# Nanobody variants against a DUF3194 domain-containing protein

The target, a DUF3194 domain-containing protein from Thermoprotei: MDKRVREIGIKLEELDLDKLSAILEKVEREISNYLKEKIPRKAEYDLVLCIDRNDKITLYIDLRIIGIYDDIINYDRIVGDAINVARKAFEREIRKYRKDKGFPIRS

The starting nanobody, numbered sequentially along its chain: EVQLVESGGGLVQPGGSLRLSCAASGRITSNLIVAWFRQAPGQEREFVAGIRWSDGSTLYADSVRGRFTNSRDNSKNTLYLQMNSLRAEDTAVYYCAAGLGTRYAISRLDRFGKYWGQGTLVTVSS

The predicted pose of the binder on its target:
Amino acid sequence: MDKRVREIGIKLEELDLDKLSAILEKVEREISNYLKEKIPRKAEYDLVLCIDRNDKITLYIDLRIIGIYDDIINYDRIVGDAINVARKAFEREIRKYRKDKGFPIRS
Amino acid sequence: EVQLVESGGGLVQPGGSLRLSCAASGRITSNLIVAWFRQAPGQEREFVAGIRWSDGSTLYADSVRGRFTNSRDNSKNTLYLQMNSLRAEDTAVYYCAAGLGTRYAISRLDRFGKYWGQGTLVTVSS
Repeated sequence: MDKRVREIGIKLEELDLDKLSAILEKVEREISNYLKEKIPRKAEYDLVLCIDRNDKITLYIDLRIIGIYDDIINYDRIVGDAINVARKAFEREIRKYRKDKGFPIRS
Repeated sequence: EVQLVESGGGLVQPGGSLRLSCAASGRITSNLIVAWFRQAPGQEREFVAGIRWSDGSTLYADSVRGRFTNSRDNSKNTLYLQMNSLRAEDTAVYYCAAGLGTRYAISRLDRFGKYWGQGTLVTVSS
């Protein structure tokens, strides 16, 4: 690897509060759009998204769907898929600051 | 990049009122959430009340609902906690915390909050 970066994995100096806020906004928009497509219009959801920043940057996701037609719609699967949408969006946005390596998330 | 300074704590009698301030400095973004937590001696830190900065939406712990009111002043970047009908069990150090998240993340700032103040002591005693 022909690399001149002193620390590898995360460019923490480039991820200030404004950039993390923009990332969170994109992640929230993508998971919200996915849910609007997959659940009935009258269904509601509680979405918890947090960014934890220590020696690495972690997206915390907690999603609960409060819906109708529980006996027809598998909300557990939709929750899992929606969380994956959020995870993929987060990884894509974070990767813009880690040109050489992926950055895993936790939920 | 965000600094929080609490003020307004003190000694007050049961039934009295206090107003706490949390002055935020640095960069305030639309996804900033800010909350009050409190900790009494020998107890775990607990969520009290909080707000999402962009839209002013609030959450309250059940123990303070109806007695405490959050508000904000955007021109001063300050979160206020108006505490009325104070009780002895409200005695605690009150902390202001901030982080990035959605509205329902406000009560989770004790785990995920990046920015914390130093705390202000509230004593409710006769």

Every structure and effect here is a computed prediction; none comes from measurement.

## Threonine 102 to serine, phenylalanine 112 to asparagine

How does a binder with Ser102 and Asn112 compare with the starting design?

Prediction: It probably underperforms. In the starting binder's CDR3 loop, Thr102 hydrogen-bonds to the backbone of target strand residues Leu47 and Leu49 and packs against Glu28 and Leu49. Binder Phe112 rests on target Cys50 and Tyr60. The variant has no reliable pose, perhaps because both swaps remove nonpolar surface.

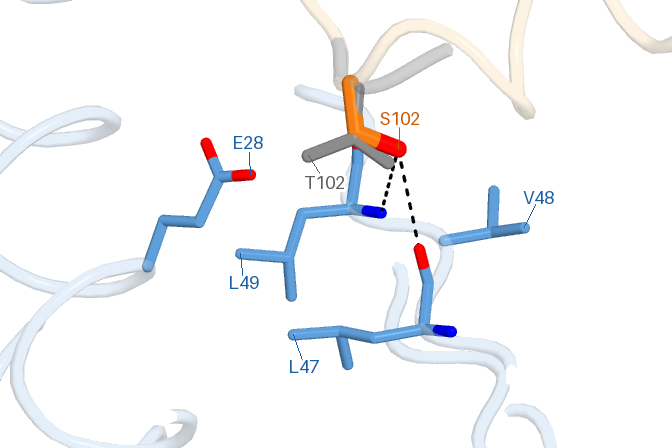
Threonine 102 to serine near target Glu28, Leu47 and Leu49, with the old side chain gray, the new one orange and target residues blue. The close-ups each come from a single predicted structure, whose polar contacts are dashed; the discussion ignores those that don't recur across predictions.

## Threonine 29 to valine, arginine 52 to isoleucine

Do Val29 and Ile52 affect how the nanobody binds?

Prediction: They don't appear to. In CDR1, Val29 keeps threonine's packing on target helix residues Leu17 and Asp18 and adds Ser21. In CDR2, Ile52 gives up arginine's salt bridge to target Glu28, while binder Ser30 gains a hydrogen bond to target Glu25. Gains and losses may cancel, and the starting sequence remains the working design.

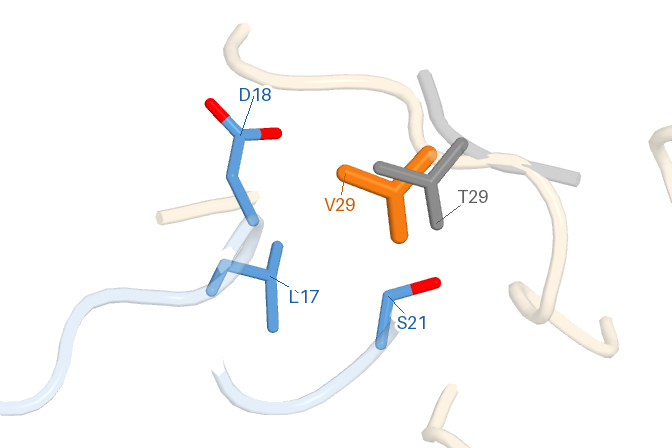
Threonine 29 to valine, with target Leu17, Asp18 and Ser21.

## Threonine 102 to tyrosine, phenylalanine 112 to isoleucine

With Tyr102 and Ile112, is binding increased, decreased or unchanged?

Prediction: Decreased. No convincing complex emerges. Tyrosine may be too bulky where binder Thr102 meets the target strand, and isoleucine lacks the flat ring that Phe112 lays against target Cys50 and Tyr60. Either could be responsible.

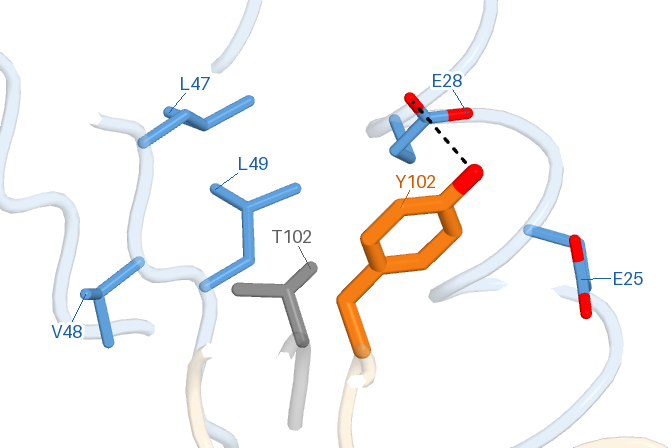
Threonine 102 to tyrosine, with target Glu25, Glu28, Leu47 and Leu49.

## Threonine 102 to isoleucine, lysine 114 to aspartate

Is binding enhanced in the variant with Ile102 and Asp114?

Prediction: No, it is diminished, and the pose is uncertain. Isoleucine keeps threonine's branched shape but has no hydroxyl to offer the target backbone. Binder Lys114, in CDR3, only grazes target Arg53, so lost polarity at 102 is a plausible cause, though the charge reversal may also matter.

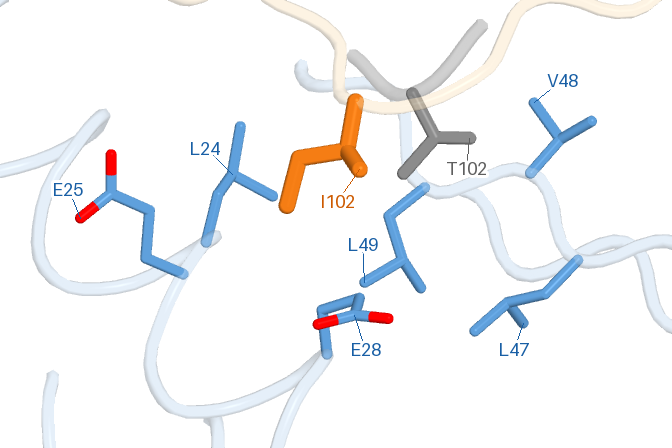
Threonine 102 to isoleucine, with target Leu24, Glu28, Leu47 and Leu49.

## Arginine 27 to serine, leucine 100 to isoleucine

Would I regret ordering the variant with Ser27 and Ile100?

Prediction: Not really; binding is about unchanged. In CDR1, Ser27 trades arginine's salt bridge with target Asp18 for packing on Leu17. In CDR3, Ile100 keeps leucine's backbone hydrogen bond to target Ile51 and its contact with Leu17, but packs on Ile51 instead of Leu20. Binder Ser30 gains a hydrogen bond to target Ser21. The salt bridge looks dispensable, but neither swap is kept.

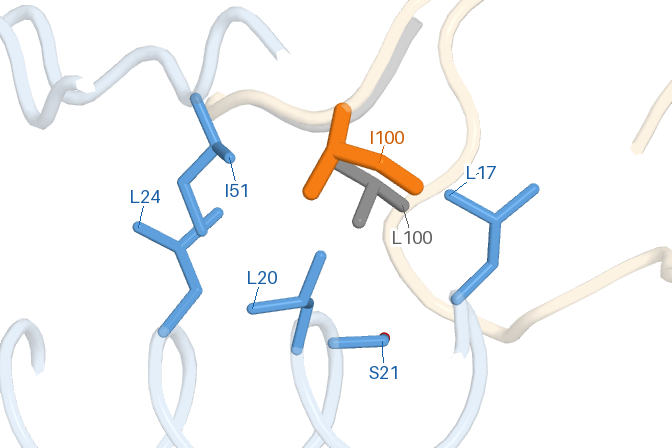
Leucine 100 to isoleucine, with target Leu17, Leu20 and Ile51.

## Leucine 100 to tryptophan, phenylalanine 112 to tyrosine

Would a variant with Trp100 and Tyr112 outcompete the working design?

Prediction: No, plausibly it would lose. It finds no dependable placement. Tryptophan may overfill the space binder Leu100 occupies beside target Leu17 and Leu20, or tyrosine's hydroxyl may fit poorly where Phe112 meets target Cys50 and Tyr60.

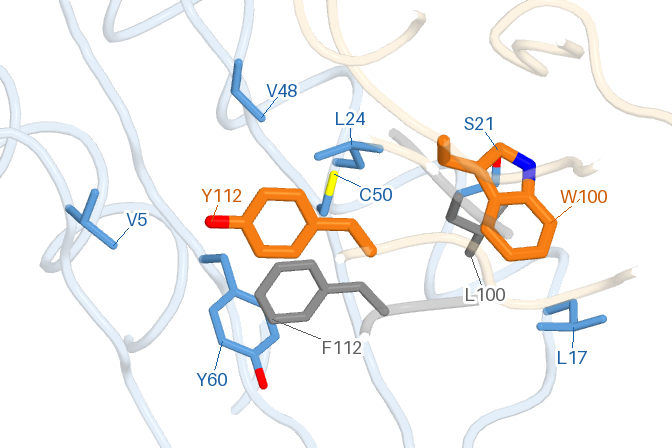
Leucine 100 to tryptophan and phenylalanine 112 to tyrosine, with target Leu17, Leu24, Cys50 and Tyr60.

## Arginine 27 to methionine, threonine 102 to asparagine

How does a binder with Met27 and Asn102 compare with the working design?

Prediction: It probably outperforms it by a wide margin. Asn102 keeps threonine's packing and its bonds to the backbone of target Leu47 and Leu49, and adds a hydrogen bond to Glu28. Its amide seems suited to linking strand and helix. Met27 replaces the salt bridge to target Asp18 with packing on Asp16 and Leu17.

Elsewhere, binder Thr29 and Asn31 gain hydrogen bonds to target Asp18 and Glu25, respectively, and binder Tyr104 packs on target Leu47. Neither swap can claim the gain alone, and both enter the working design.

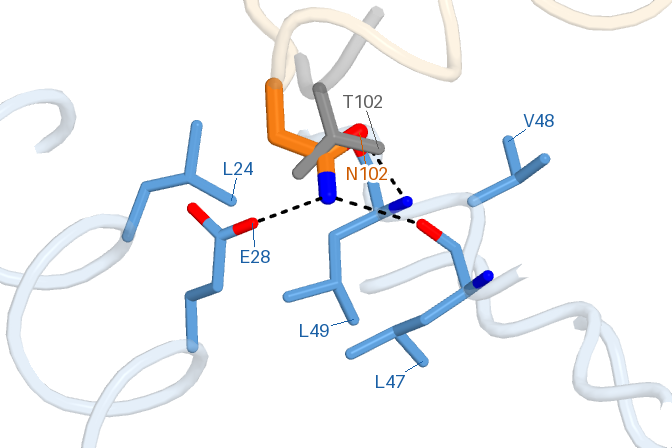
Threonine 102 to asparagine, with target Glu28, Leu47 and Leu49.

## Leucine 100 to lysine, arginine 108 to serine

Do Lys100 and Ser108 affect how the nanobody binds?

Prediction: They seem to: binding weakens sharply, and no pose is trustworthy. Lysine brings a charge to the largely nonpolar spot where binder Leu100 now touches target Leu20, Ser21 and Ile51. Serine cannot reproduce the salt bridge from CDR3's Arg108 to target Asp62, and probably forfeits its packing on Val48.

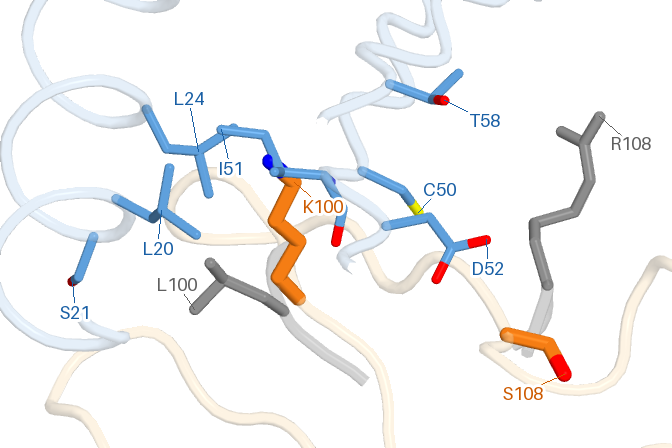
Leucine 100 to lysine and arginine 108 to serine, laid onto the working design's pose, with target Leu20, Cys50, Ile51 and Asp52.

## Asparagine 102 to valine, phenylalanine 112 to leucine

With Val102 and Leu112, is binding increased, decreased or unchanged?

Prediction: Greatly decreased. Valine's side chain cannot hydrogen-bond to target Glu28 as binder Asn102 does, and leucine removes the ring lying on target Val48, Cys50 and Tyr60. With the complex unresolved, both remain suspects.

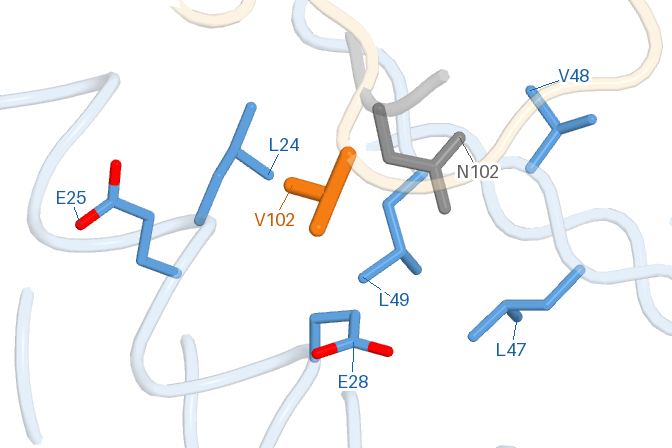
Asparagine 102 to valine, with target Leu24, Glu28, Leu47 and Leu49.

## Asparagine 102 to tryptophan, lysine 114 to tyrosine

Is binding enhanced in the variant with Trp102 and Tyr114?

Prediction: No, it is much diminished, with no credible docking. Tryptophan probably crowds the space between target Glu28 and Leu49 that binder Asn102 fits. Tyrosine also displaces binder Lys114, which in the working design hydrogen-bonds to target Asn54 and the backbone of Arg53.

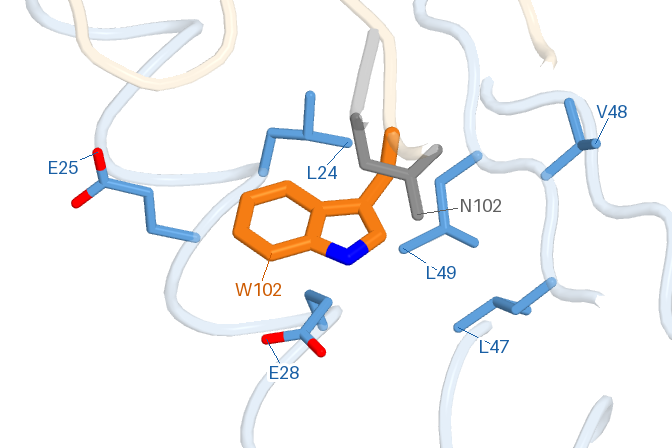
Asparagine 102 to tryptophan, with target Glu25, Glu28, Leu47 and Leu49.

## Glycine 101 to valine, asparagine 102 to tyrosine

Would I regret ordering the variant with Val101 and Tyr102?

Prediction: Probably; binding gets much worse. Binder Gly101 just brushes target Leu24, Leu49 and Cys50, between two CDR3 residues that pair with the target's backbone. Added bulk there, or in place of Asn102, could disrupt that pairing, although the model yields no firm pose to inspect.

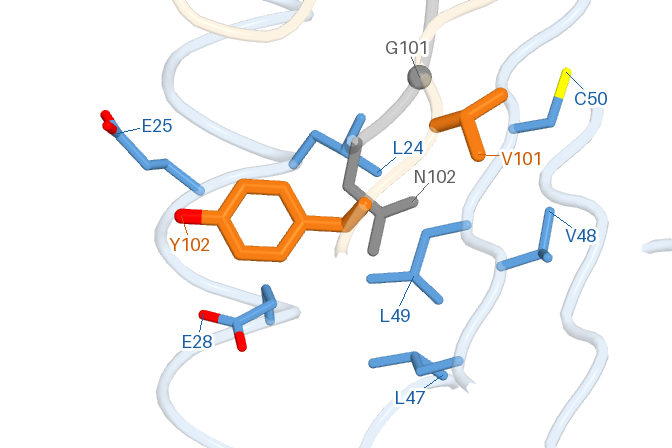
Glycine 101 to valine and asparagine 102 to tyrosine, with target Leu24, Glu28, Leu49 and Cys50.

## Serine 30 to glycine, leucine 100 to phenylalanine

Would a variant with Gly30 and Phe100 outcompete the working design?

Prediction: Plausibly not; they look evenly matched. Gly30 loses serine's hydrogen bond to target Ser21. Phe100 retains the backbone bond to target Ile51 but packs on Leu17 instead of Leu20, Ser21 and Ile51. Binder Met27 also lets go of target Asp16, and binder Thr29 loses its bond to target Asp18. These CDR1 contacts appear expendable, and position 100 seems to accept a ring. The working design stands.

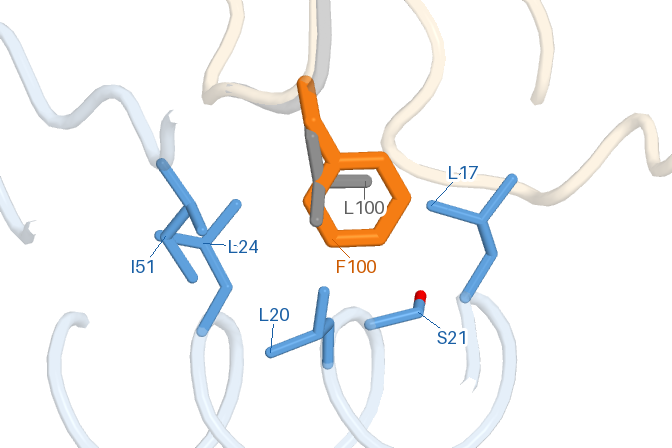
Leucine 100 to phenylalanine, with target Leu17, Leu20, Ser21 and Ile51.

## Asparagine 31 to aspartate, arginine 111 to lysine

How does a binder with Asp31 and Lys111 compare with the working design?

Prediction: It probably matches it. In CDR1, Asp31 keeps part of asparagine's hydrogen bonding to target Ser21, but loses the bond to Glu25 and sits close to that like charge. In CDR3, Lys111 drops arginine's salt bridge to target Asp62. The contacts do not explain why this costs so little, and neither swap is adopted.

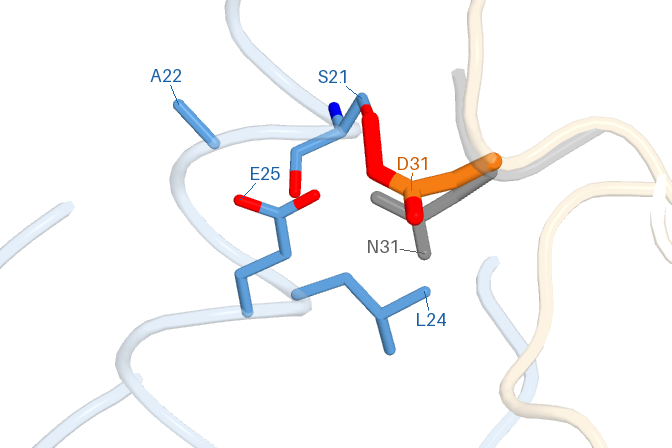
Asparagine 31 to aspartate, with target Ser21, Leu24 and Glu25.

## Leucine 100 to phenylalanine, glycine 101 to leucine

Do Phe100 and Leu101 affect how the nanobody binds?

Prediction: They seem to: binding weakens greatly, and the binder has no settled position. Since Phe100 is tolerated alongside Gly30, suspicion falls on Leu101. A side chain where glycine skims target Leu24, Leu49 and Cys50 may push CDR3 off the strand.

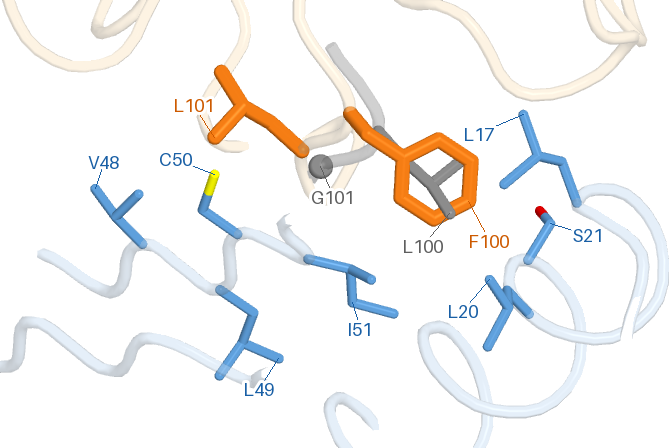
Leucine 100 to phenylalanine and glycine 101 to leucine, with target Leu20, Leu49, Cys50 and Ile51.

## Leucine 100 to isoleucine, glycine 101 to asparagine

With Ile100 and Asn101, is binding increased, decreased or unchanged?

Prediction: Steeply decreased, again without a reliable pose. Ile100 preserves the backbone bond to target Ile51 in an earlier variant, making Asn101 the likelier culprit. Polar and nonpolar replacements for binder Gly101 both accompany large losses, which suggests a need for glycine's small size or flexibility.

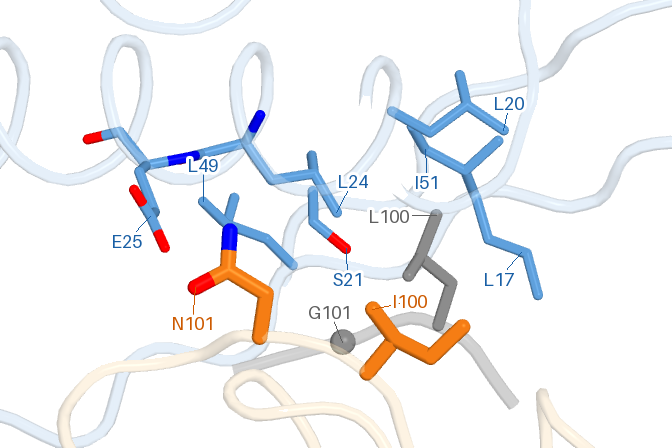
Leucine 100 to isoleucine and glycine 101 to asparagine, with target Leu20, Leu24, Leu49 and Ile51.

## Threonine 29 to serine, asparagine 102 to serine

Is binding enhanced in the variant with Ser29 and Ser102?

Prediction: No, it is strongly diminished. Ser102 still bonds to the backbone of target Leu47 and Leu49, but loses asparagine's hydrogen bond to Glu28 and its packing on Glu28 and Leu49. Ser29 exchanges threonine's contacts with target Leu17 and Asp18 for a bond to Ser21, and binder Leu100 shifts its packing from target Ile51 to Leu17. Backbone bonding alone seems insufficient at 102, though Ser29 may share the blame.

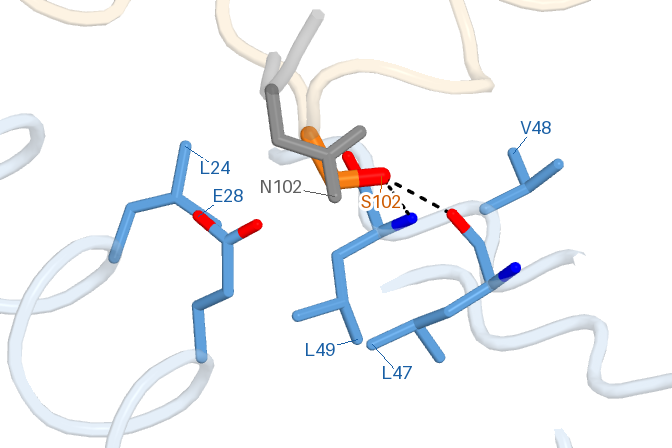
Asparagine 102 to serine, with target Glu28, Leu47 and Leu49.

## Asparagine 31 to serine, lysine 114 to tryptophan

Would I regret ordering the variant with Ser31 and Trp114?

Prediction: No, it improves binding. Trp114 trades lysine's bonds to target Arg53 and Asn54 for packing on Leu17, Leu20, Ile51 and Arg53, plus a hydrogen bond to Ile51's backbone. Indole suits such a site, offering a broad nonpolar face and an NH donor. Ser31 keeps asparagine's bonds to target Ser21 while giving up Leu24 and Glu25.

Binder Ala105 and Arg108 gain contacts with target Cys50 and Tyr60, respectively, while binder Met27 leaves target Asp16 and binder Leu100 leaves target Ser21. Tryptophan plausibly drives the gain, but it is not tested alone. Both swaps are kept.

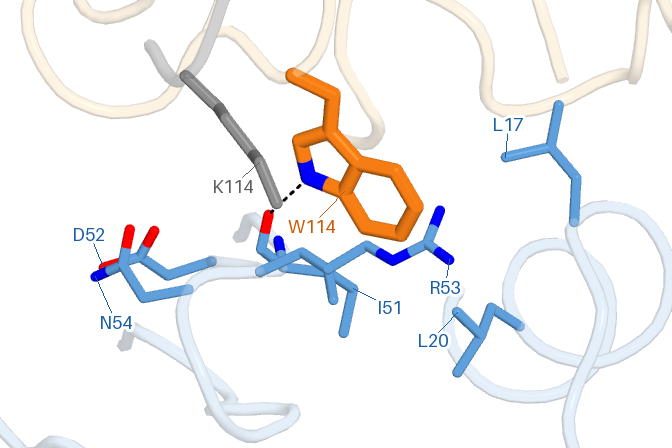
Lysine 114 to tryptophan, with target Leu17, Leu20, Ile51 and Arg53.

## What does this target want from a binder?

The best design overall carries Met27, Ser31, Asn102 and Trp114. It is predicted to bind far better than the start, with moderate confidence in the modelled interface.

Its sequence: EVQLVESGGGLVQPGGSLRLSCAASGMITSSLIVAWFRQAPGQEREFVAGIRWSDGSTLYADSVRGRFTNSRDNSKNTLYLQMNSLRAEDTAVYYCAAGLGNRYAISRLDRFGWYWGQGTLVTVSS

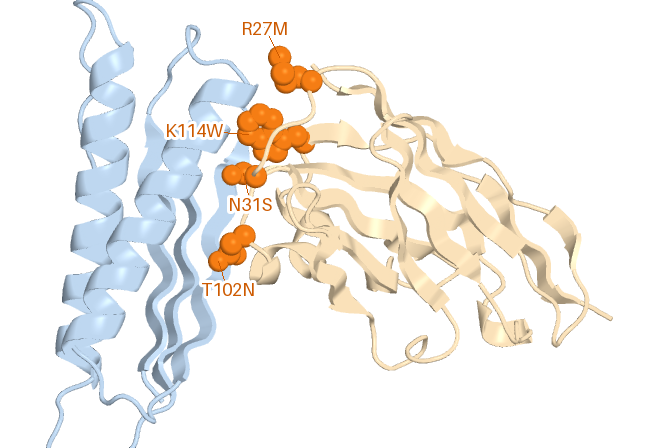
The final complex, with the target pale blue, the binder pale orange and side chains that differ from the start as orange spheres.

The predictions favor a CDR3 that pairs with the target's strand at Leu49 and Ile51. In the binder, that means a medium-sized nonpolar residue at 100 (leucine, with isoleucine or phenylalanine tolerated), glycine at 101, and asparagine at 102 reaching target Glu28. They also favor tryptophan at 114, covering target Leu17, Leu20 and Ile51. Binder Phe112 on target Cys50 and Tyr60, and binder Arg108 at target Asp62, look worth keeping, though neither is changed alone. CDR1 appears more forgiving, with Met27 on target Leu17 and small polar residues at 29 to 31 around target Ser21.

Since every variant pairs its swaps, the cautions are inferences: avoid lysine or tryptophan at binder position 100, a side chain at 101, and nonpolar, aromatic or very short side chains at 102.